A glutamate on an exposed β-strand sits in the middle of the site that this antibody Fv covers on LptE, the LPS assembly lipoprotein of the Burkholderia cepacia complex. Every structure and binding effect described here is computed, not measured.

Target sequence: MTKEGRRFLTRALALAGIAISLSACGFKLRGQQNYVFKQLTIVGAEPSLAIRIKRFVEAGSDTRIVETIEDADAVLRISESRNQSVLARNSKSKNGTVQEYQLDYTMEYALTSADGTLLIAPSAIVLNRGMLYNTKYQAAKELEASLLYSNMQDDAASQIMRRFSTVHSLRPAPTEVQPSIAPLGPPAPPF

Starting design: VH: EVQLVESGGGLVKPGGSLRLSCAASGFLFSIYGMSWVRQTPEKRLEWVATIGFLSPITYFPDSVQGRFTISRDNAKNSLYLQMNSLRAEDTAVYYCAREGYYRYTTTMDSWGQGTTVTVSS VL: DIVMTQTPLSLSVTPGQPASISCKSSQSLVDSNGDSLLNWYLQKPGQSPQLLIYLASNRASGVPDRFSGSGSGTDFTLKISRVEAEDVGVYYCLQQLQNPYTFGGGTKVEIK

Predicted complex (target, then binder):
Amino acid sequence: MTKEGRRFLTRALALAGIAISLSACGFKLRGQQNYVFKQLTIVGAEPSLAIRIKRFVEAGSDTRIVETIEDADAVLRISESRNQSVLARNSKSKNGTVQEYQLDYTMEYALTSADGTLLIAPSAIVLNRGMLYNTKYQAAKELEASLLYSNMQDDAASQIMRRFSTVHSLRPAPTEVQPSIAPLGPPAPPF
Amino acid sequence: EVQLVESGGGLVKPGGSLRLSCAASGFLFSIYGMSWVRQTPEKRLEWVATIGFLSPITYFPDSVQGRFTISRDNAKNSLYLQMNSLRAEDTAVYYCAREGYYRYTTTMDSWGQGTTVTVSS
Amino acid sequence: DIVMTQTPLSLSVTPGQPASISCKSSQSLVDSNGDSLLNWYLQKPGQSPQLLIYLASNRASGVPDRFSGSGSGTDFTLKISRVEAEDVGVYYCLQQLQNPYTFGGGTKVEIK
């Protein structure tokens, strides 16, 4: 084995060792998330969202959802909004008007410790889906919209859970509080 | 102690505009939704607007939709109600209120002392 | 809109006697959890409203145990087991199930 072949083999083994180590650490961290808070309560969320967050958290971590702030290490505070509007119609269709609806889902959240210390600053997630609607029946419209809103709730819950792993203390220094992530709101009224 | 102090009320002609403010103290303002409720001269309570923690989430009844705007400045611990195209039926005492957490729901658990708006020719 | 109807309009009570206030909604206030989203408030003379009862039957912090709420669906009752002078004022129910959030018309409670 030449001097150059031995150096190449040594470098390859070192790179393989680093890759294995990173994979093991990354896989363990991504496969099971162990948050600094072990008892989480959820307030302000619709029951459908609260159930989804519970399922995500308890499936992916050792954290458990509890019913009251008294039993909790941390409090996830939620506010939600839904909106539906007509997005488009085609009056030239042989079957009459085809309507497309836009469904908007907005979630605001903050994470605090049980004593009210801020862990994740108030943040917002804004999602939308298009819904193609060819029937005039209310029940069919409501079912399809419900499924799309559930999909958006799953997306939002996923995003929140990714932020949970960034919290490293229940009593962070001010610079350790996770920052607000939000789109710009409407401008304040002129004064 | 939670304190909410409204200001900006006054006399205004129909079609005019007015901006109400609410100064909050004694709690972490940025993690609570906020509401405006008015009390008419007949002592009826009417919900007027709600805002989430930030600006994207707002709610209004149809009676004020398109005429009123709710906003907040979390850095200043302040809530605002911009009222445009005012009508005589908008005459009321306007309260700001905090949406407190009560299990999975919120309800208005702390109210200010109110500011009076009179819309009259 | 959900219409909230309170009865009676006013109530005159001898101190120490019970009082009962009814609130009826034009639609069910039950959410998908099975809870009724009905709150009770008291506005004492010259004051702003204060929360008494949330989720139909739960007392807010600091509210005396002589206040109790009951009911579900469309029919709700606030009871004061022994009325005291400090209980004078106007009582309002509020639904927060759906937009617009709506109050009852109020029930004035006074002491004889």
């Amino acid at each position: 084995m030449t001097k150059e072949g031995r150096r190449f083999l040594t470098r390859a083994l070192a790179l393989a060792g680093i890759a294995i180590s990173l994979s093991a650490c990354g896989f363990k961290l991504r496969g099971q998330q162990n948050y600094v808070f072990k008892q989480l309560t959820i307030v302000g969320a619709e029951p459908s969202l609260a159930i989804r967050i519970k399922r995500f958290v308890e499936a992916g971590s050792d954290t458990r959802i509890v019913e009251t702030i008294e039993d909790a290490d941390a409090v996830l505070r939620i506010s939600e909004s839904r909106n539906q509007s007509v997005l488009a119609r085609n009056s030239k269709s042989k079957n009459g008007t085809v309507q497309e609806y836009q469904l908007d889902y907005t979630m605001e959240y903050a994470l605090t410790s049980a004593d009210g210390t801020l862990l994740i600053a108030p943040s917002a997630i804004v999602l939308n889906r298009g819904m193609l609607y060819n029937t005039k029946y209310q029940a069919a419209k409501e079912l399809e919209a419900s499924l799309l809103y559930s999909n958006m709730q799953d997306d939002a819950a996923s995003q929140i859970m990714r932020r949970f792993s960034t919290v490293h203390s229940l009593r962070p220094a001010p610079t350790e509080v996770q920052p607000s992530i939000a789109p710009l709101g409407p401008p304040a009224p002129p004064f | 102690e939670v304190q909410l102090v409204e200001s900006g009320g006054g006399l205004v002609k129909p079609g005019g505009s007015l901006r109400l403010s609410c100064a909050a103290s004694g709690f972490l303002f940025s993690i609570y939704g906020m509401s405006w409720v008015r009390q008419t001269p007949e002592k009826r309570l009417e919900w007027v607007a709600t805002i989430g923690f930030l600006s994207p989430i707002t709610y209004f009844p149809d009676s004020v939709q398109g005429r009123f705007t709710i906003s907040r400045d979390n850095a200043k611990n302040s809530l605002y109600l911009q009222m445009n195209s005012l009508r005589a039926e908008d005459t009321a005492v306007y309260y700001c209120a905090r949406e407190g957490y009560y299990r999975y729901t919120t309800t208005m658990d702390s109210w200010g002392q109110g500011t009076t708006v009179t819309v009259s020719s | 809109d959900i219409v909230m109807t309170q009865t009676p309009l006013s109530l005159s009570v001898t101190p120490g006697q019970p009082a009962s206030i009814s609130c009826k909604s034009s639609q069910s206030l039950v959410d998908s959890n099975g809870d009724s989203l009905l709150n009770w408030y008291l506005q004492k003379p010259g004051q702003s409203p204060q929360l008494l009862i949330y989720l139909a039957s739960n007392r807010a912090s600091g509210v005396p145990d002589r206040f109790s709420g009951s009911g579900s669906g469309t029919d709700f009752t606030l009871k004061i087991s022994r009325v005291e002078a400090e209980d004078v004022g106007v009582y309002y129910c509020l639904q927060q199930l759906q937009n617009p959030y709506t109050f009852g018309g109020g029930t004035k409670v006074e002491i004889k």

Numbering is sequential along each chain. Binder residues are marked VH or VL, and unmarked residues belong to LptE.

That glutamate is Glu108. At the start, CDR-H2 hydrogen-bonds to it through the backbone of VH Phe53 and VH Leu54, while VH Ile57 lies across the strands nearby. In CDR-H3, VH Tyr101 rests against Val43 and Arg77.

Of the starting design and its VH Y101T, VL N33Q variant, neither is predicted to be the better binder. The threonine keeps Val43 but lacks the tyrosine's reach to Arg77, and the glutamine meets Pro47 as the asparagine did. The edits are not kept.

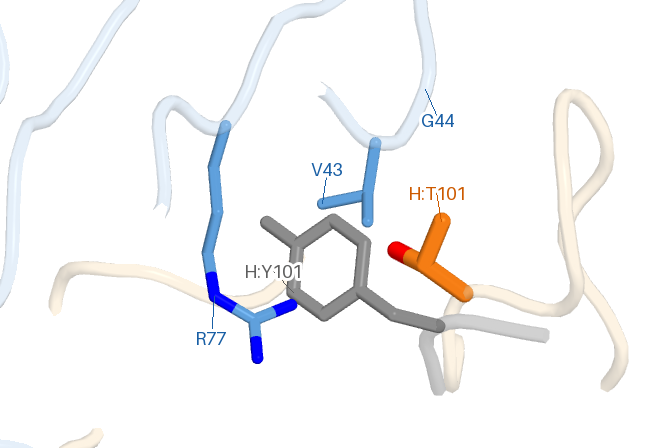
VH Y101T beside Val43, Gly44 and Arg77, with the old side chain gray, the new one orange and target residues blue. Here and below, any dashes link polar atoms that lie close in one sampled model; only those that persist from model to model count as bonds in the text.

The VH S30N, S55D variant is dropped, as it is predicted to bind far worse. The original serines only graze Pro122 and Glu108, respectively, and the variant cannot be placed reliably on LptE. An aspartate so near Glu108 may repel it, but there are no contacts to confirm this.

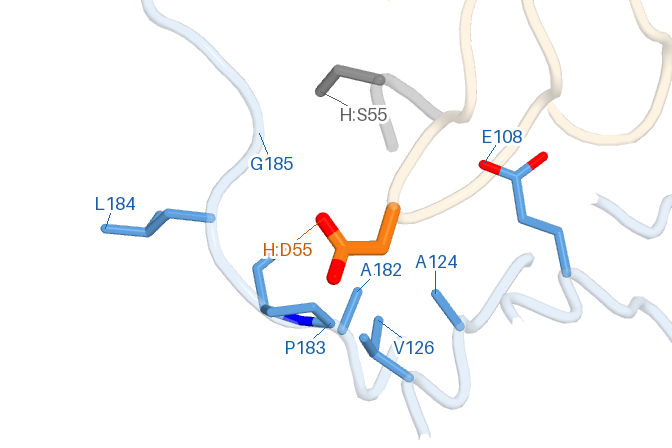
VH S55D laid onto the earlier pose, near Glu108, Ala124 and Val126.

The expectation is that VH L54V with VH Y104H greatly weakens binding. The valine retains the backbone bond to Glu108 and the contacts with Pro122 and Ser123. The histidine lies against Glu46 and Pro47, giving up the main-chain bond that VH Tyr104 makes with Gly44. The Fv also shifts, taking VH Phe53 off Arg77 and Ile78, which may matter more than either local change.

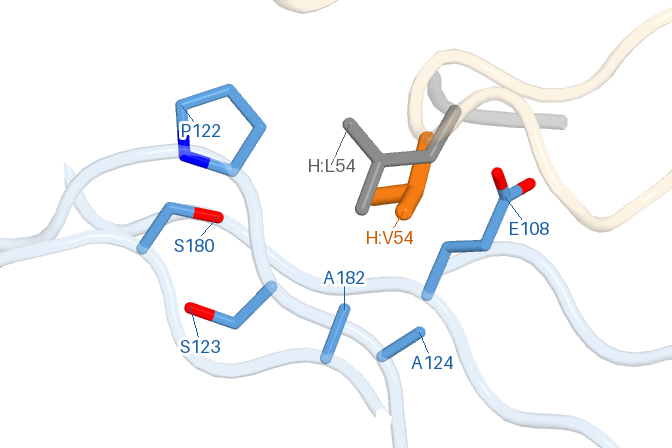
VH L54V with Glu108, Pro122, Ser123 and Ala124.

Swapped into the starting design, VH S55Y and VH I57R severely impair predicted binding. No dependable pose emerges. VH Ile57 ordinarily spreads over Ser79 to Ser81 and Thr106 to Glu108. A long, charged arginine may fit that surface poorly, or the tyrosine may crowd the loop where a small serine sat.

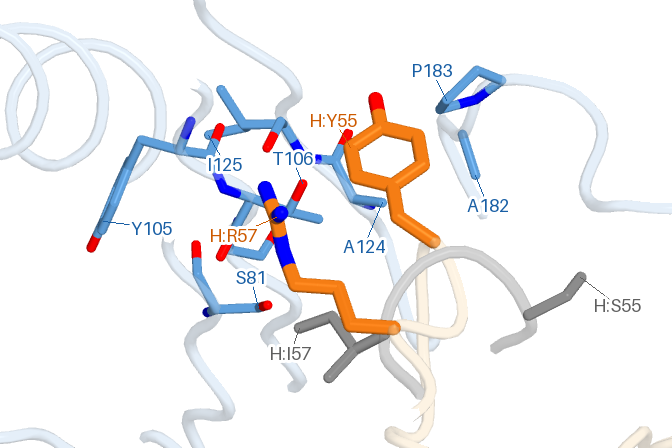
VH I57R and VH S55Y laid onto the earlier pose, near Ser81, Thr106 and Ala124.

Following VH S30E and VH F53Y, the Fv is predicted to bind far more weakly. The glutamate settles against Pro122. The tyrosine keeps the phenylalanine's contacts with Arg77, Ile78, Glu108 and Tyr109 and adds a hydrogen bond to the Ile78 backbone. These gains do not explain the loss, though burying a hydroxyl can cost more than its bond repays.

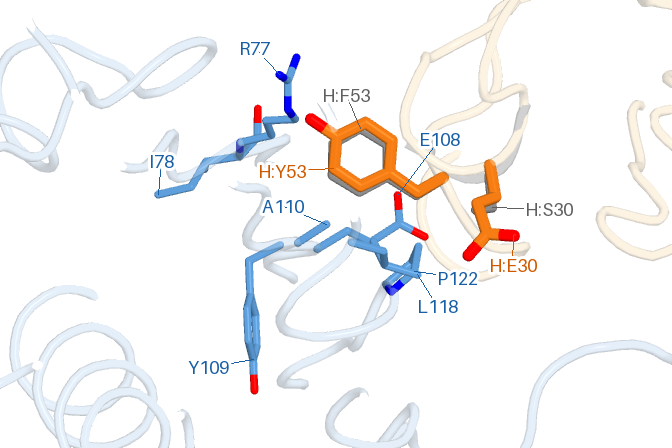
VH F53Y and VH S30E among Arg77, Ile78, Glu108, Tyr109 and Pro122.

Between the starting design and the VH F53I, Y101D variant, the better predicted binder is the starting design, by far. The isoleucine holds Glu108 and Tyr109 and reaches Pro122, but leaves Arg77 and Ile78. The aspartate forms a salt bridge with Arg77, and VH Arg103 forms one with Glu67. Charge pairing apparently cannot make up for the aromatic rings removed.

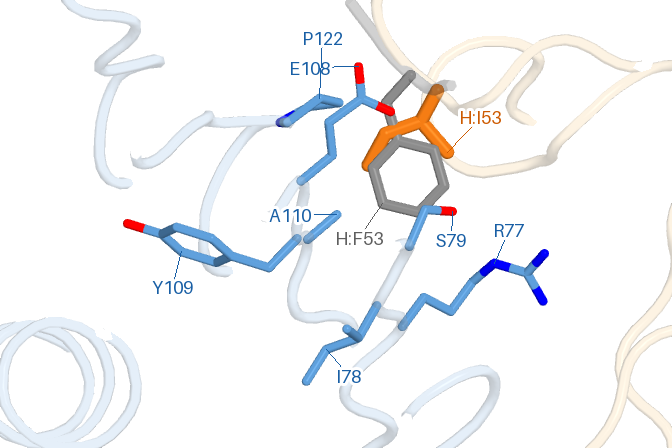
VH F53I with Arg77, Ile78, Glu108, Tyr109 and Pro122.

The VH Y101N, VL S32N variant is dropped, with worse computed binding. VH Asn101 stays on Val43 and hydrogen-bonds to Arg77 where the ring used to pack. VL Asn32 makes no lasting contact, whereas the serine brushed Pro47. Because the earlier threonine design loses the same ring without penalty, ring loss alone is an unlikely explanation.

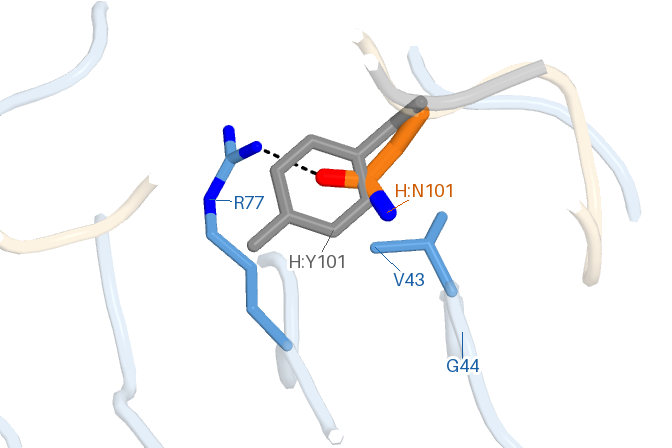
VH Y101N beside Val43, Gly44 and Arg77.

The prediction is that VH S55G with VH P56L strengthens binding. The serine and proline hardly meet the target, but both replacements bond to Glu108 through their backbones, and the leucine also packs against it. VH Ile57 gains a backbone bond to Glu108 too, while VH Phe53 reaches Pro122 and VH Leu54 reaches Ala124. Proline has no amide hydrogen to donate and glycine allows unusual turns, so together the edits plausibly let the loop point its amides at the carboxylate. Both are carried forward in the best design so far.

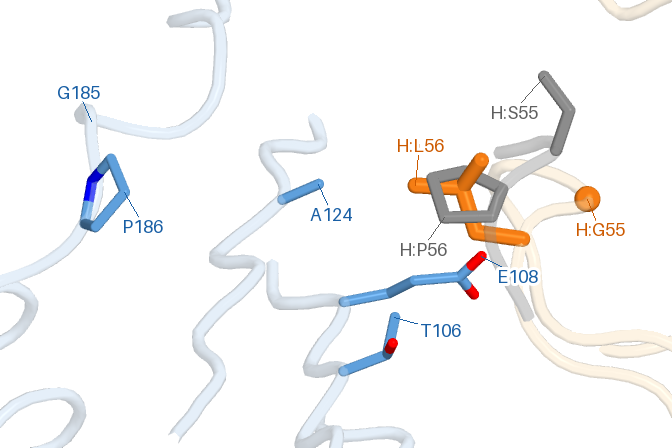
VH P56L and VH S55G near Thr106, Glu108 and Ala124.

Introduced into the best design so far, VH Y59L and VH R103K leave modelled binding about the same. The leucine loses the tyrosine's hydrogen bond to the Glu80 backbone. The lysine only skims Val43, without the arginine's salt bridge to Glu67. These outlying polar contacts appear dispensable, and the edits are not kept.

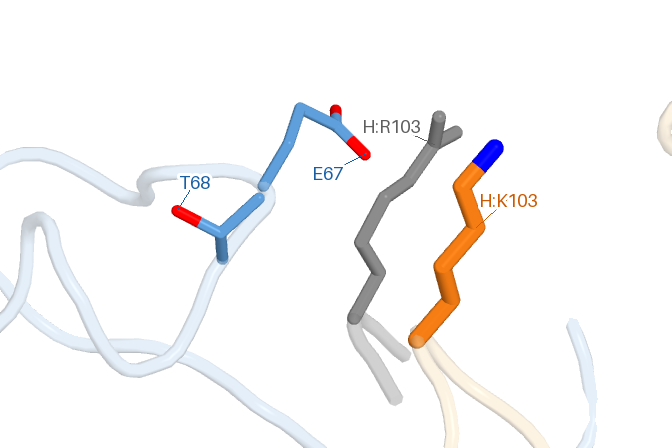
VH R103K near Glu67 and Thr68.

Following VH S30E and VH G52S, the Fv is predicted to bind more strongly. VH Glu30 rests on Pro122, which the serine only grazed. VH Ser52 hydrogen-bonds to Glu108 from a position that had no side chain. VH Leu56 picks up Thr106, although VH Ile57 lets go of Glu108. A small hydroxyl suits a carboxylate already ringed by amides, but the credit cannot be divided between the edits. Both join the best design so far. The presence of VH S30E here also suggests that VH F53Y was the liability in their earlier pairing.

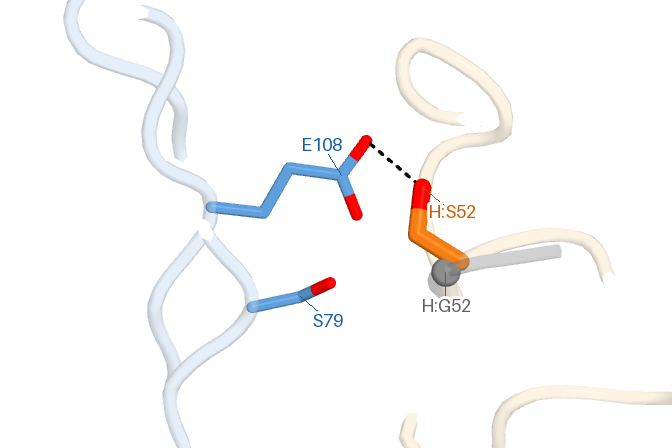
VH G52S beside Ser79 and Glu108.

Of the best design so far and its VH L28I, F53H variant, the former is the better predicted binder. The isoleucine slips off Leu118 and scarcely reaches Gly116. The histidine retains Arg77 and the backbone bond to Glu108, but loses the packing against Glu108, Tyr109 and Pro122. A smaller, more polar ring probably fills this patch less well, though either edit could contribute.

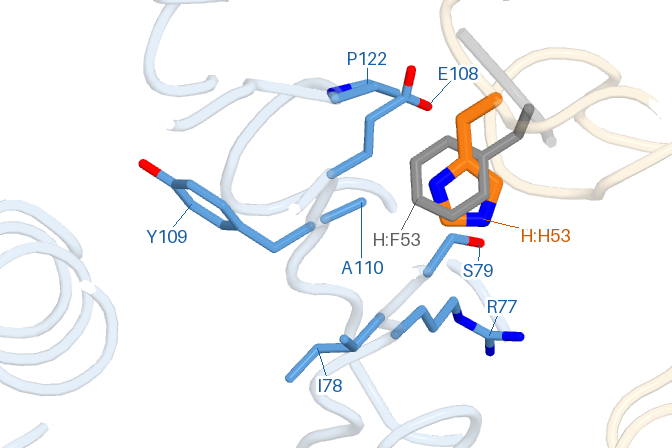
VH F53H among Arg77, Glu108, Tyr109 and Pro122.

The VH L56Y, VL S32L variant brings no real gain or loss in predicted binding. The tyrosine keeps the backbone bond to Glu108 and trades Thr106 for Ala124, Val126 and the target's C-terminal stretch, where it bonds to the backbone of Leu184 and Gly185. VL Leu32 finds no stable partner. The broader contact seems to add little, and neither edit is kept.

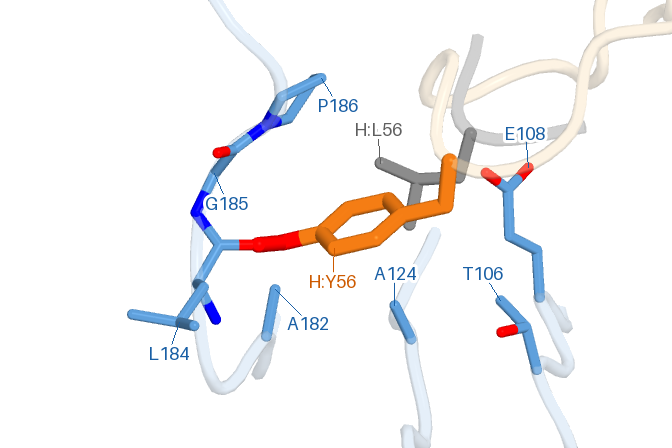
VH L56Y with Thr106, Glu108, Ala124, Leu184 and Gly185.

VH L54F with VH L56I is expected to leave binding essentially unchanged. The phenylalanine covers Glu108 and Pro122 to Ala124 as the leucine did, and the isoleucine stays on Thr106 and Glu108. Both preserve their backbone bonds to Glu108, which may count for more than the exact hydrophobic shape. The best design so far stands.

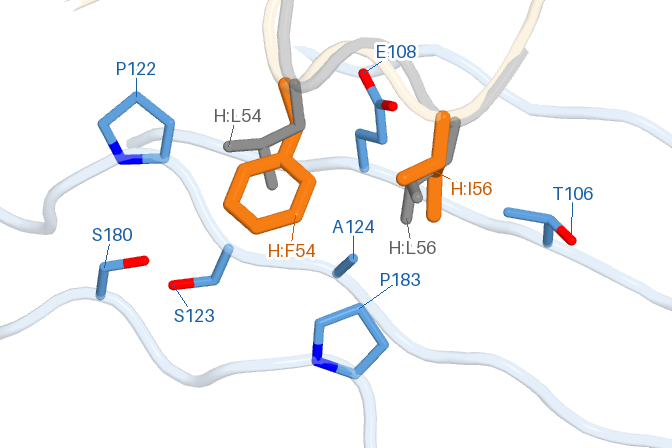
VH L54F and VH L56I near Thr106, Glu108, Pro122 and Ala124.

Swapped into the best design so far, VH L54V and VH I57L do not appreciably alter computed binding, and are not adopted. The shorter valine gives up Ala124, and the new leucine gives up Ser79. VH Tyr104 also loses its bond to Gly44. Neither the valine nor that missing bond is ruinous here, so the earlier VH L54V, Y104H loss more likely involves the histidine and the shifted pose, although the surrounding loop now differs.

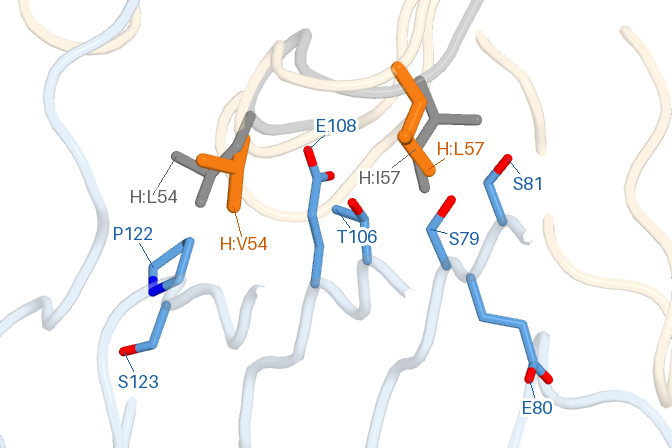
VH L54V and VH I57L with Ser79, Ser81, Thr106, Glu108 and Pro122.

Following VH L54F and VH R103Y, the Fv is predicted to bind about as strongly as before. The phenylalanine preserves the leucine's contacts and extends to Ala182. VH Tyr103 only brushes Val43, as the arginine does in the best design so far, so its ring seems to have little to engage. Neither edit is carried forward.

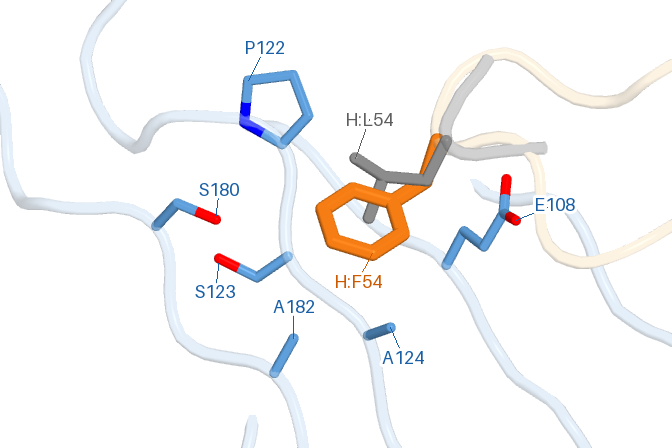
VH L54F beside Glu108, Pro122, Ala124 and Ala182.

Between the best design so far and the VH F53V, Y101K variant, the former is predicted to bind far better. The variant sits differently on LptE. The valine keeps the backbone bond to Glu108 but lies on Ser79, away from the ring's old patch. The lysine abandons Val43 and Arg77 for a salt bridge with Glu46. Lost aromatic packing and a positive charge introduced near Arg77 could both drive the move.

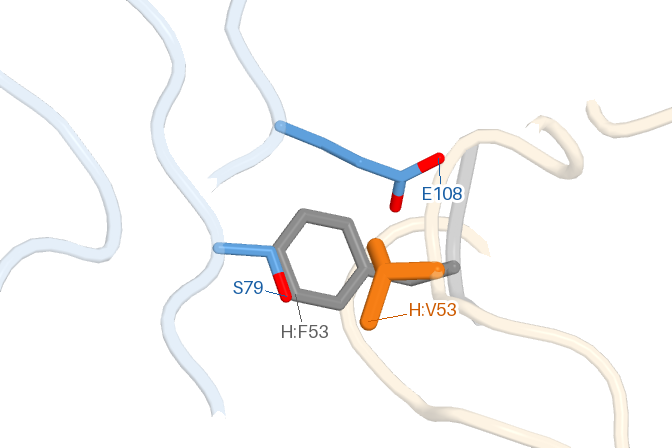
VH F53V near Ser79 and Glu108, with the old binder laid onto the new pose.

The best design overall carries VH S30E, G52S, S55G and P56L. It is predicted to bind far better than the start, and its interface is modelled with confidence.

Final design: VH: EVQLVESGGGLVKPGGSLRLSCAASGFLFEIYGMSWVRQTPEKRLEWVATISFLGLITYFPDSVQGRFTISRDNAKNSLYLQMNSLRAEDTAVYYCAREGYYRYTTTMDSWGQGTTVTVSS VL: DIVMTQTPLSLSVTPGQPASISCKSSQSLVDSNGDSLLNWYLQKPGQSPQLLIYLASNRASGVPDRFSGSGSGTDFTLKISRVEAEDVGVYYCLQQLQNPYTFGGGTKVEIK

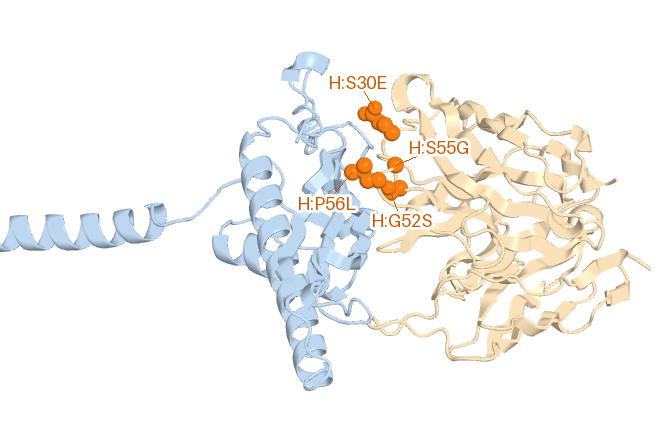
The whole final complex, with LptE pale blue, the Fv pale orange and side chains that differ from the start as orange spheres.

The predictions favor a binder whose CDR-H2 surrounds Glu108 with hydrogen bonds, from a serine at VH 52 and the backbone of VH 53 to 56. Glycine at VH 55, paired with leucine, isoleucine or tyrosine in place of proline at VH 56, suits that arrangement. Phenylalanine is favored at VH 53, against Arg77, Tyr109 and Pro122. Every design that replaces it fares worse, though always alongside another edit.

Around this core, hydrophobic side chains have some freedom: leucine, phenylalanine or valine at VH 54, and isoleucine or leucine at VH 57. VH Leu28 and VH Glu30 cover Leu118 and Pro122, and tyrosine or threonine serves at VH 101 beside Val43. On the evidence of paired edits, the predictions disfavor acidic or bulky residues at VH 55, arginine at VH 57, charge at VH 101 and histidine at VH 104. Extra contact with the target's C-terminal stretch and the edits tried in VL bring no predicted gain.